Student: The target is a tyrosine-type recombinase/integrase from Bacillaceae: MEYHGINGDLIKQYITFKRSIGYALDNNYTFKMFDRFTIEQGGDFIGLTRELADKWAEKRPNESDVTQYKRVNDIINFSIYLKQLGYDTYIPRQLKSYQSTFTPYIFSKEQLVLFFTACDSIEIHRNSSIKFILPVLFRMIYGCGLRVNEALKLKNEDVNLDEGYIIVRETKNGSDRILPLSDSLKEICIQYKKGYLSKLPTFQYFFTQNNGKKYASDTVYKWFRKILL

The starting design is a 76-residue minibinder: MKEVIESLENVPGYKDNAGIQMFIMFAYFRLAKSEDKFSKEQKKYIKNAKKHFKAADDDDKDLEEVVQEIIEELQS

Predicted structure:
Amino acid sequence: MEYHGINGDLIKQYITFKRSIGYALDNNYTFKMFDRFTIEQGGDFIGLTRELADKWAEKRPNESDVTQYKRVNDIINFSIYLKQLGYDTYIPRQLKSYQSTFTPYIFSKEQLVLFFTACDSIEIHRNSSIKFILPVLFRMIYGCGLRVNEALKLKNEDVNLDEGYIIVRETKNGSDRILPLSDSLKEICIQYKKGYLSKLPTFQYFFTQNNGKKYASDTVYKWFRKILL
Amino acid sequence: MKEVIESLENVPGYKDNAGIQMFIMFAYFRLAKSEDKFSKEQKKYIKNAKKHFKAADDDDKDLEEVVQEIIEELQS
């Protein structure tokens, strides 16, 4: 596939990367259109500005809402990829009520790219924070060795970011566990709190829905299945 | 996906890390999905995925249900 704009080499790199980890891509048409679009808009820089992203998102004649949503989503994920590589790019908004500025940083480059590439498969007509929560939830589960239910039951009062530990409570007459947070996991949790929790009413759960309810484990497992399979 | 499994197995203490065990389980299911149905290799990957499910949280009925649905889909 030939690309002629300034983002062309990075588009090829992104597509090649996604294929190398087993992701089946059929969005080459979208990126061909995006490449032409950037040329027509006079783009002389790598990445997106807010203005370029807003123009890309405008509904086309005879375009379905689903097609518009998917092609905007593709460019959002490309922009996240560019940000991970260190480029200064705007991350376009999806047609949802919230915005994410979260930058994940704990895992190896391969694991991180695998995780974000898998998130591209998430169907998105939901007014839900699950997509934003999953990166932090995944790291907490991995980094602290938690069962999914232990992570989902975690209360804000039991996450001490100043001292860098969490308390995992047992519901039976068992022992509570105090688990250290690595410096990198602590930083990710601080960014999650700053970028998401601080914008909500004070609720009891660390991994909270926008309305304060806990996520059900079967919902989380279904999302993990969609992302990882 | 084999490189993902190797990376996860290089984490100190991974055998007792329920989260890592669950992610290894999913990686083996991904490998099984890419093999011909009922092939020797698919059966091997499903067996390994089940082993890691047990190491992750075999008392979790929601996880067990998802595991059974995956196996049924792979073998249907």
């Amino acid at each position: 596939m030939e690309y002629h704009g300034i983002n062309g080499d990075l588009i090829k790199q992104y597509i090649t990367f996604k294929r190398s980890i087993g992701y089946a891509l059929d969005n080459n048409y979208t990126f061909k259109m995006f490449d032409r679009f950037t040329i027509e808009q006079g783009g002389d820089f790598i990445g997106l500005t807010r203005e370029l992203a807003d123009k890309w998102a405008e509904k086309r004649p005879n375009e379905s809402d689903v097609t518009q949503y998917k092609r905007v989503n593709d460019i959002i994920n490309f922009s996240i990829y560019l940000k991970q590589l260190g480029y200064d790019t705007y991350i376009p908004r999806q047609l949802k009520s919230y915005q994410s500025t979260f930058t994940p940083y704990i895992f190896s480059k391969e694991q991180l790219v695998l995780f974000f590439t898998a998130c591209d498969s998430i169907e998105i007509h939901r007014n839900s924070s699950i997509k934003f929560i999953l990166p932090v939830l995944f790291r907490m589960i991995y980094g602290c060795g938690l069962r999914v239910n232990e992570a989902l039951k975690l209360k804000n009062e039991d996450v001490n970011l100043d001292e860098g530990y969490i308390i995992v409570r047992e519901t039976k007459n068992g022992s509570d566990r105090i688990l250290p947070l690595s410096d990198s996991l602590k930083e990710i949790c601080i960014q999650y709190k700053k970028g998401y929790l601080s914008k909500l009413p004070t609720f009891q759960y660390f991994f909270t829905q926008n309305n304060g309810k806990k996520y059900a484990s079967d919902t989380v497992y279904k999302w993990f299945r969609k992302i990882l399979l | 996906m084999k490189e993902v499994i190797e990376s996860l197995e290089n984490v100190p203490g991974y055998k007792d890390n329920a989260g890592i065990q669950m992610f290894i389980m999913f990686a083996y299911f991904r490998l099984a999905k890419s093999e011909d149905k009922f092939s020797k290799e698919q059966k091997k990957y499903i067996k390994n995925a089940k082993k890691h499910f047990k190491a992750a949280d075999d008392d979790d009925k929601d996880l067990e249900e998802v595991v059974q649905e995956i196996i049924e889909e792979l073998q249907s």

Where do they meet?

Tutor: Every structure and verdict on binding here is computed, not measured. The binder's helix 2 lays Met22, Phe23 and Phe26 on a hydrophobic target patch that includes Tyr142, Phe224 and Leu228. Helix 4 covers the target's Tyr221 and Arg225, while helix 1 reaches its Gln111.

Student: What does N17F do in the first trial?

Tutor: It is predicted to bind worse. The binder's loop residue Asn17 hydrogen-bonds to the backbone of target Tyr142. Phenylalanine still rests against target Gly145 but cannot make that bond, which may explain the loss.

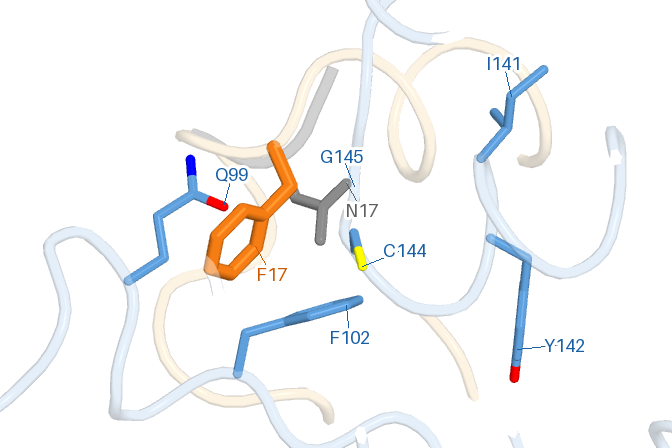
N17F, with the old side chain gray, the new one orange and target residues, including Tyr142 and Gly145, blue. Each close-up shows one of several predicted models, with close polar atoms joined by dashes; a bond that most other predictions lack is treated as absent in the text.

Student: And V11D?

Tutor: The modelled interface deteriorates. Val11, in a binder loop, only grazes target Tyr142, while aspartate finds no lasting partner and the pose shifts. A charge may be unwelcome beside this hydrophobic patch.

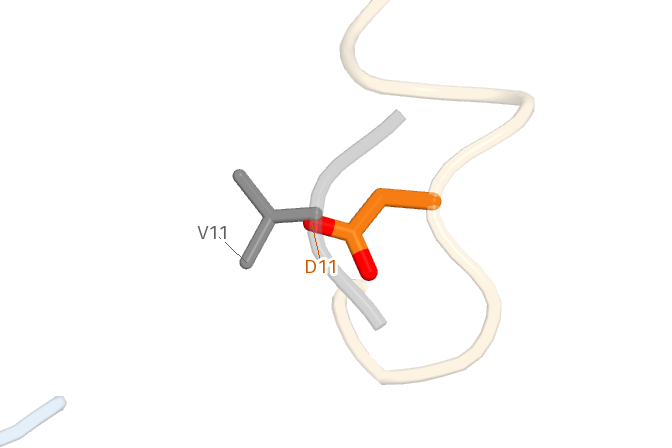
V11D, with the old binder laid onto the new pose and no target residue near enough to draw.

Student: How does F26L fare?

Tutor: It underperforms in silico. From helix 2, Phe26 spans the target's Phe224, Arg225, Leu228 and Leu229. Leucine reaches only Phe224 and Leu228, suggesting that the ring's breadth matters.

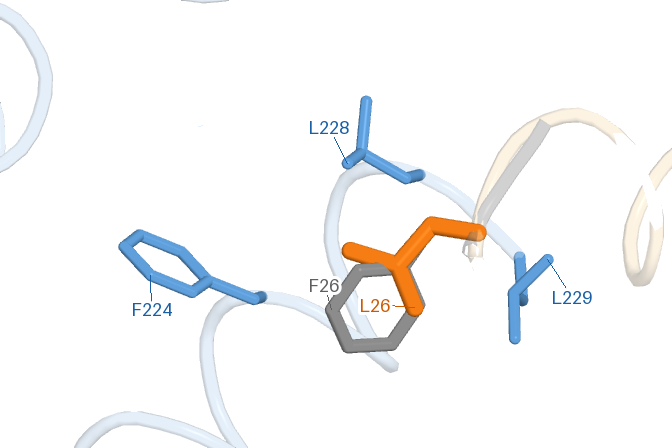
F26L by target Phe224, Leu228 and Leu229, with the old binder laid onto the new pose.

Student: What about L63R, on helix 4?

Tutor: This is expected to be a weaker binder. Arginine lies against target Tyr221 as leucine does, but the binder's Asp57 loses its salt bridge to target Arg147. New hydrogen bonds nearby apparently fail to compensate.

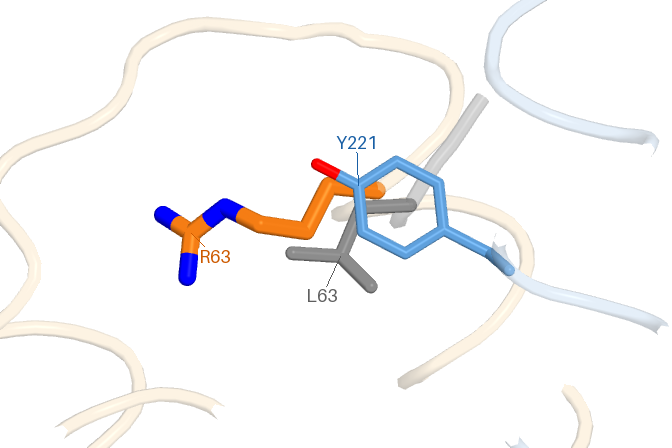
L63R beside target Tyr221.

Student: What happens with I20Y?

Tutor: Predicted binding is worse. Ile20 on helix 2 sits against target Tyr142, whereas tyrosine meets target Gly145 and the binder shifts. The larger ring probably fits poorly in isoleucine's space.

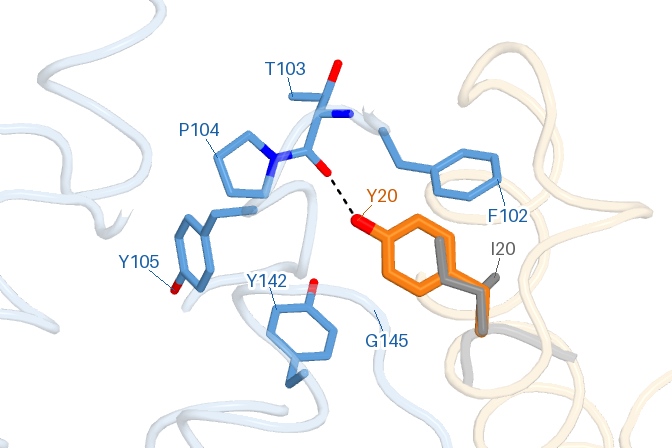
I20Y near target Phe102, Tyr142 and Gly145, with the old binder laid onto the new pose.

Student: And L63M?

Tutor: The modelled interface is about as good as before. Methionine preserves the contact with target Tyr221, plausibly because it is also hydrophobic and similar in size. The binder keeps Leu63.

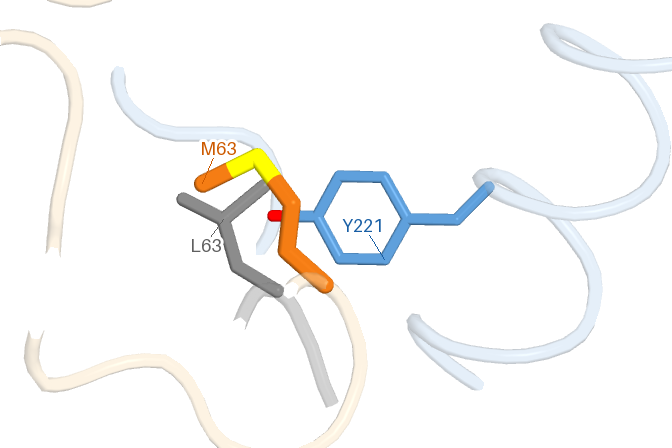
L63M beside target Tyr221.

Student: What comes of I70Q?

Tutor: It underperforms in silico. Like Ile70 on helix 4, glutamine touches the target's Arg225 and Leu229, and it even adds a hydrogen bond to Arg225. The contacts alone do not explain the result, though a polar amide may suit Leu229 less well.

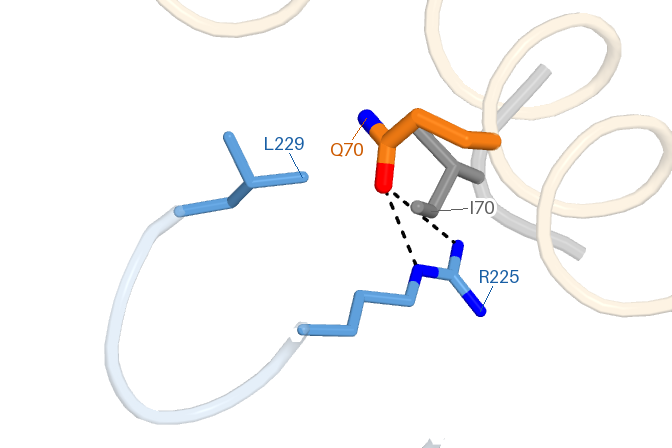
I70Q with target Arg225 and Leu229.

Student: Suppose S7T, V11L and R30F come together?

Tutor: That design is predicted to bind far worse. The binder's Ser7 gives up a hydrogen bond to target Gln111, with threonine touching target Lys109 instead, and Leu11 makes only glancing contacts. Replacing binder Arg30 removes a hydrogen bond to the backbone of target Leu228. Phe30 still meets target Leu229, but binder Phe26 no longer does. No single mutation can be blamed.

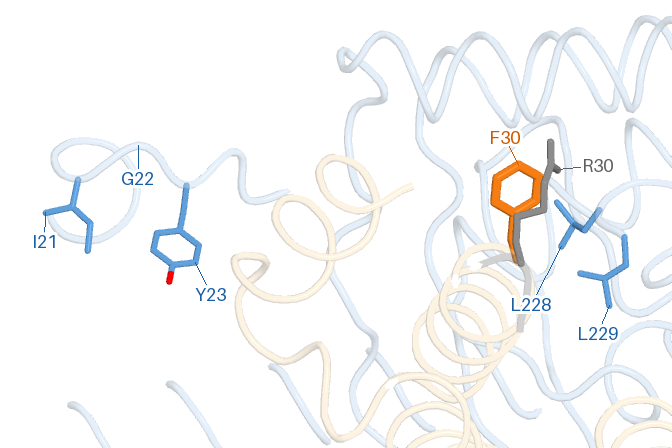
R30F among the target's Ile21, Gly22, Tyr23, Leu228 and Leu229.

Student: How about V66N?

Tutor: The modelled interface improves, and this replaces the start as the best design so far. Val66 on helix 4 simply leans on target Tyr221. Asparagine retains that contact and hydrogen-bonds to the target's Asp218, Lys222 and Arg225, while binder Glu69 gains a salt bridge to Lys222. An amide both donates and accepts hydrogen bonds, which likely suits these mixed charges.

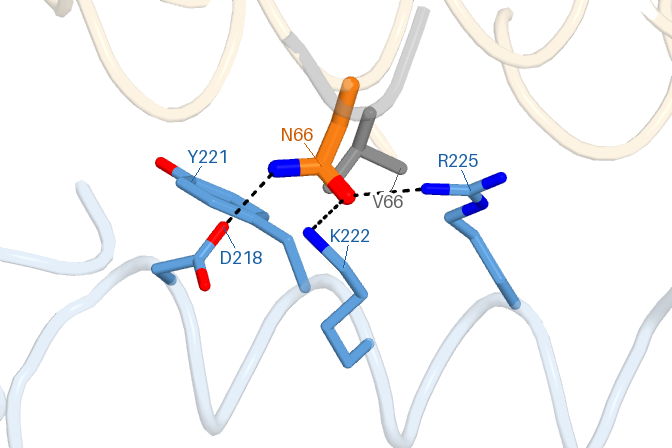
V66N with target Asp218, Tyr221, Lys222 and Arg225.

Student: With Asn66 carried forward, what do N17M, F23M and I70D do?

Tutor: They are expected to give a weaker binder. Binder residue 17 stays against target Gly145. Phe23 here touches the target's Phe115, Tyr142 and Phe224, while methionine meets Ile141 and Phe224. Binder Asp70 forms a salt bridge with target Arg225 but leaves Leu229. Thinner hydrophobic packing is a plausible cause, though the mutations cannot be separated.

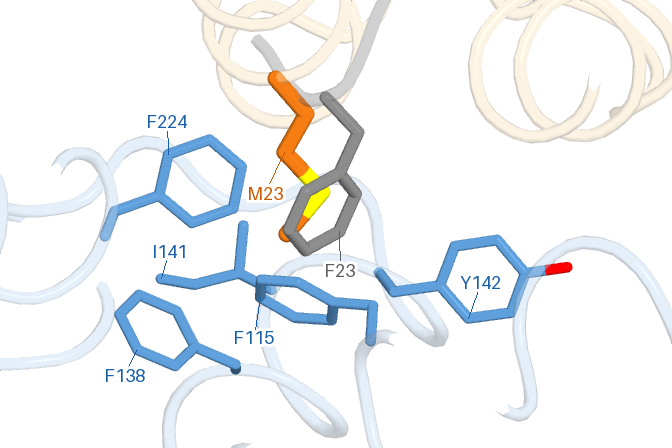
F23M amid target Phe115, Ile141, Tyr142 and Phe224.

Student: And L63K?

Tutor: The modelled interface deteriorates sharply. Lysine maintains the contact with target Tyr221, but the binder's Asn66 and Glu69 both lose their links to target Lys222. Together with the arginine and methionine trials, this suggests that position 63 tolerates a hydrophobic swap better than a positive charge.

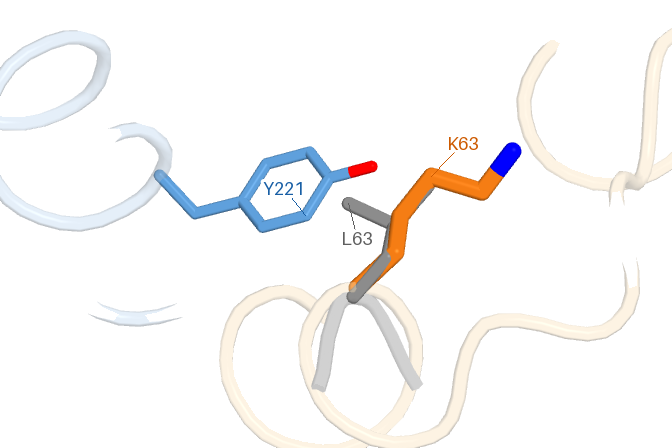
L63K beside target Tyr221.

Student: What about combining V11L, N17F and L63D?

Tutor: Predicted binding is far worse. The original binder residues touch the target's Tyr105, Gly145 and Tyr221, respectively. The mutant cannot be placed reliably on the target, so there are no new contacts to interpret.

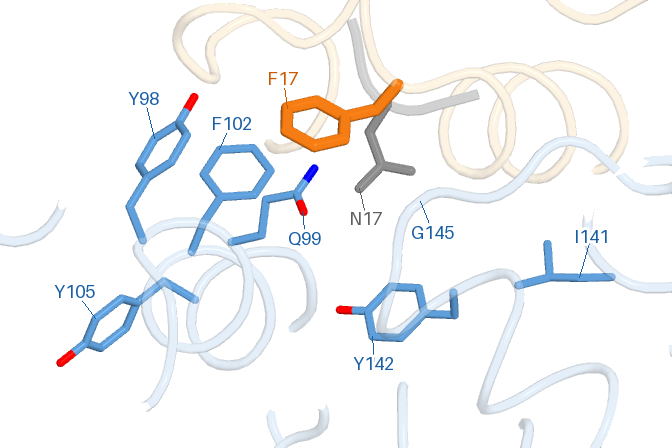
N17F within the combined mutant, near target Tyr105, Tyr142 and Gly145.

Student: How do S7K, F26Y and E69N fare?

Tutor: They underperform the best design so far in silico. Binder residue 7 lets go of target Gln111, and Tyr26 keeps its hydrophobic neighbors but loses target Arg225. Glu69's salt bridges to target Lys222 and Arg225 give way to a faint touch on Arg225. Losing those charge pairs may matter, but this trial does not isolate it.

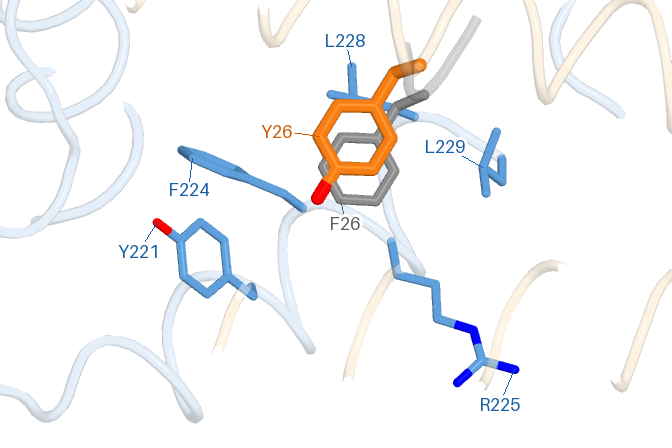
F26Y with target Phe224, Arg225, Leu228 and Leu229.

Student: And S7G, N10S and E65K?

Tutor: This set outperforms in silico and becomes the best design so far. On helix 1, Gly7 loses serine's backbone hydrogen bond and merely brushes target Gln111, while Ser10 skims target Lys109 where asparagine had no stable contact. On helix 4, Lys65 replaces a glutamate that had no target partner and forms a salt bridge with target Asp218, although it lies near the like-charged Lys222. The backbones of binder Gly19 and target Leu146 also gain a hydrogen bond. The new bonds may help, but credit belongs to the whole set.

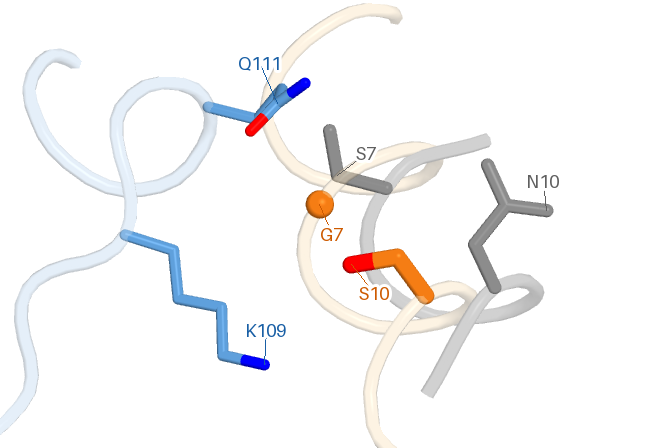
S7G and N10S near target Lys109 and Gln111.

Student: On that background, what does I24M do?

Tutor: Predicted binding is essentially unchanged, so it is not kept. Neither side chain at this helix 2 position consistently reaches the target, which probably explains why.

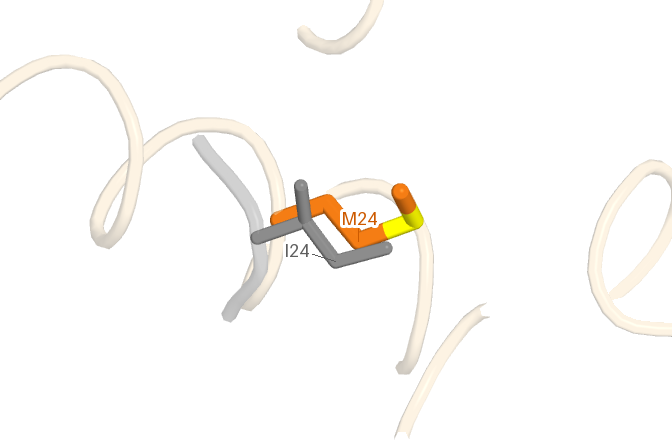
I24M, with no target residue near enough to draw.

Student: And F23Y?

Tutor: It performs about the same in silico, and the binder keeps Phe23. Both rings touch the target's Ile141 and Tyr142. Tyrosine trades target Phe115 and Leu228 for Phe107 and Phe138, and hydrogen-bonds to the Phe138 backbone. Gains and losses appear to balance.

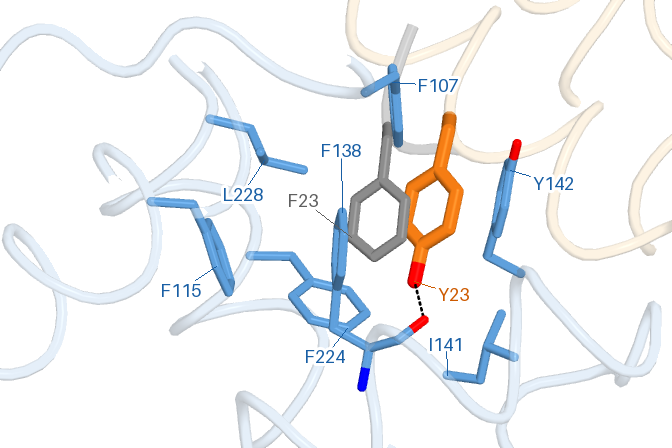
F23Y among target Phe107, Phe115, Phe138, Ile141, Tyr142 and Leu228.

Student: Which design is best overall?

Tutor: The one carrying S7G, N10S, E65K and V66N, which has a confidently modelled interface and is predicted to bind far better than the start: MKEVIEGLESVPGYKDNAGIQMFIMFAYFRLAKSEDKFSKEQKKYIKNAKKHFKAADDDDKDLEKNVQEIIEELQS

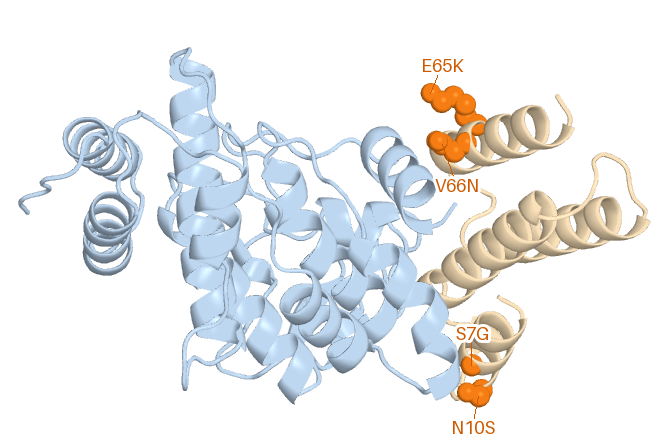
The final complex, with the target pale blue, the binder pale orange and side chains that differ from the start as orange spheres.

Student: So what does this target want from a binder?

Tutor: The predictions favor a hydrophobic center on helix 2, with Ile20, Met22, Phe23 and Phe26 covering the target's patch around Tyr142, Phe224 and Leu228. Binder position 23 accepts tyrosine too, while position 26 prefers phenylalanine to leucine.

On helix 4, they favor leucine or methionine at 63 against target Tyr221, and isoleucine at 70 against target Leu229. Around these belong polar partners for the target's Asp218 and Arg225: the binder's Asn66, Glu69 and Glu73, and possibly Lys65. In the preceding loop, Asp57 pairs with target Arg147.

They disfavor a positive charge at binder position 63, aspartate at 11, bulky rings at 17 or 20, and a polar replacement at 70, even one that adds a hydrogen bond.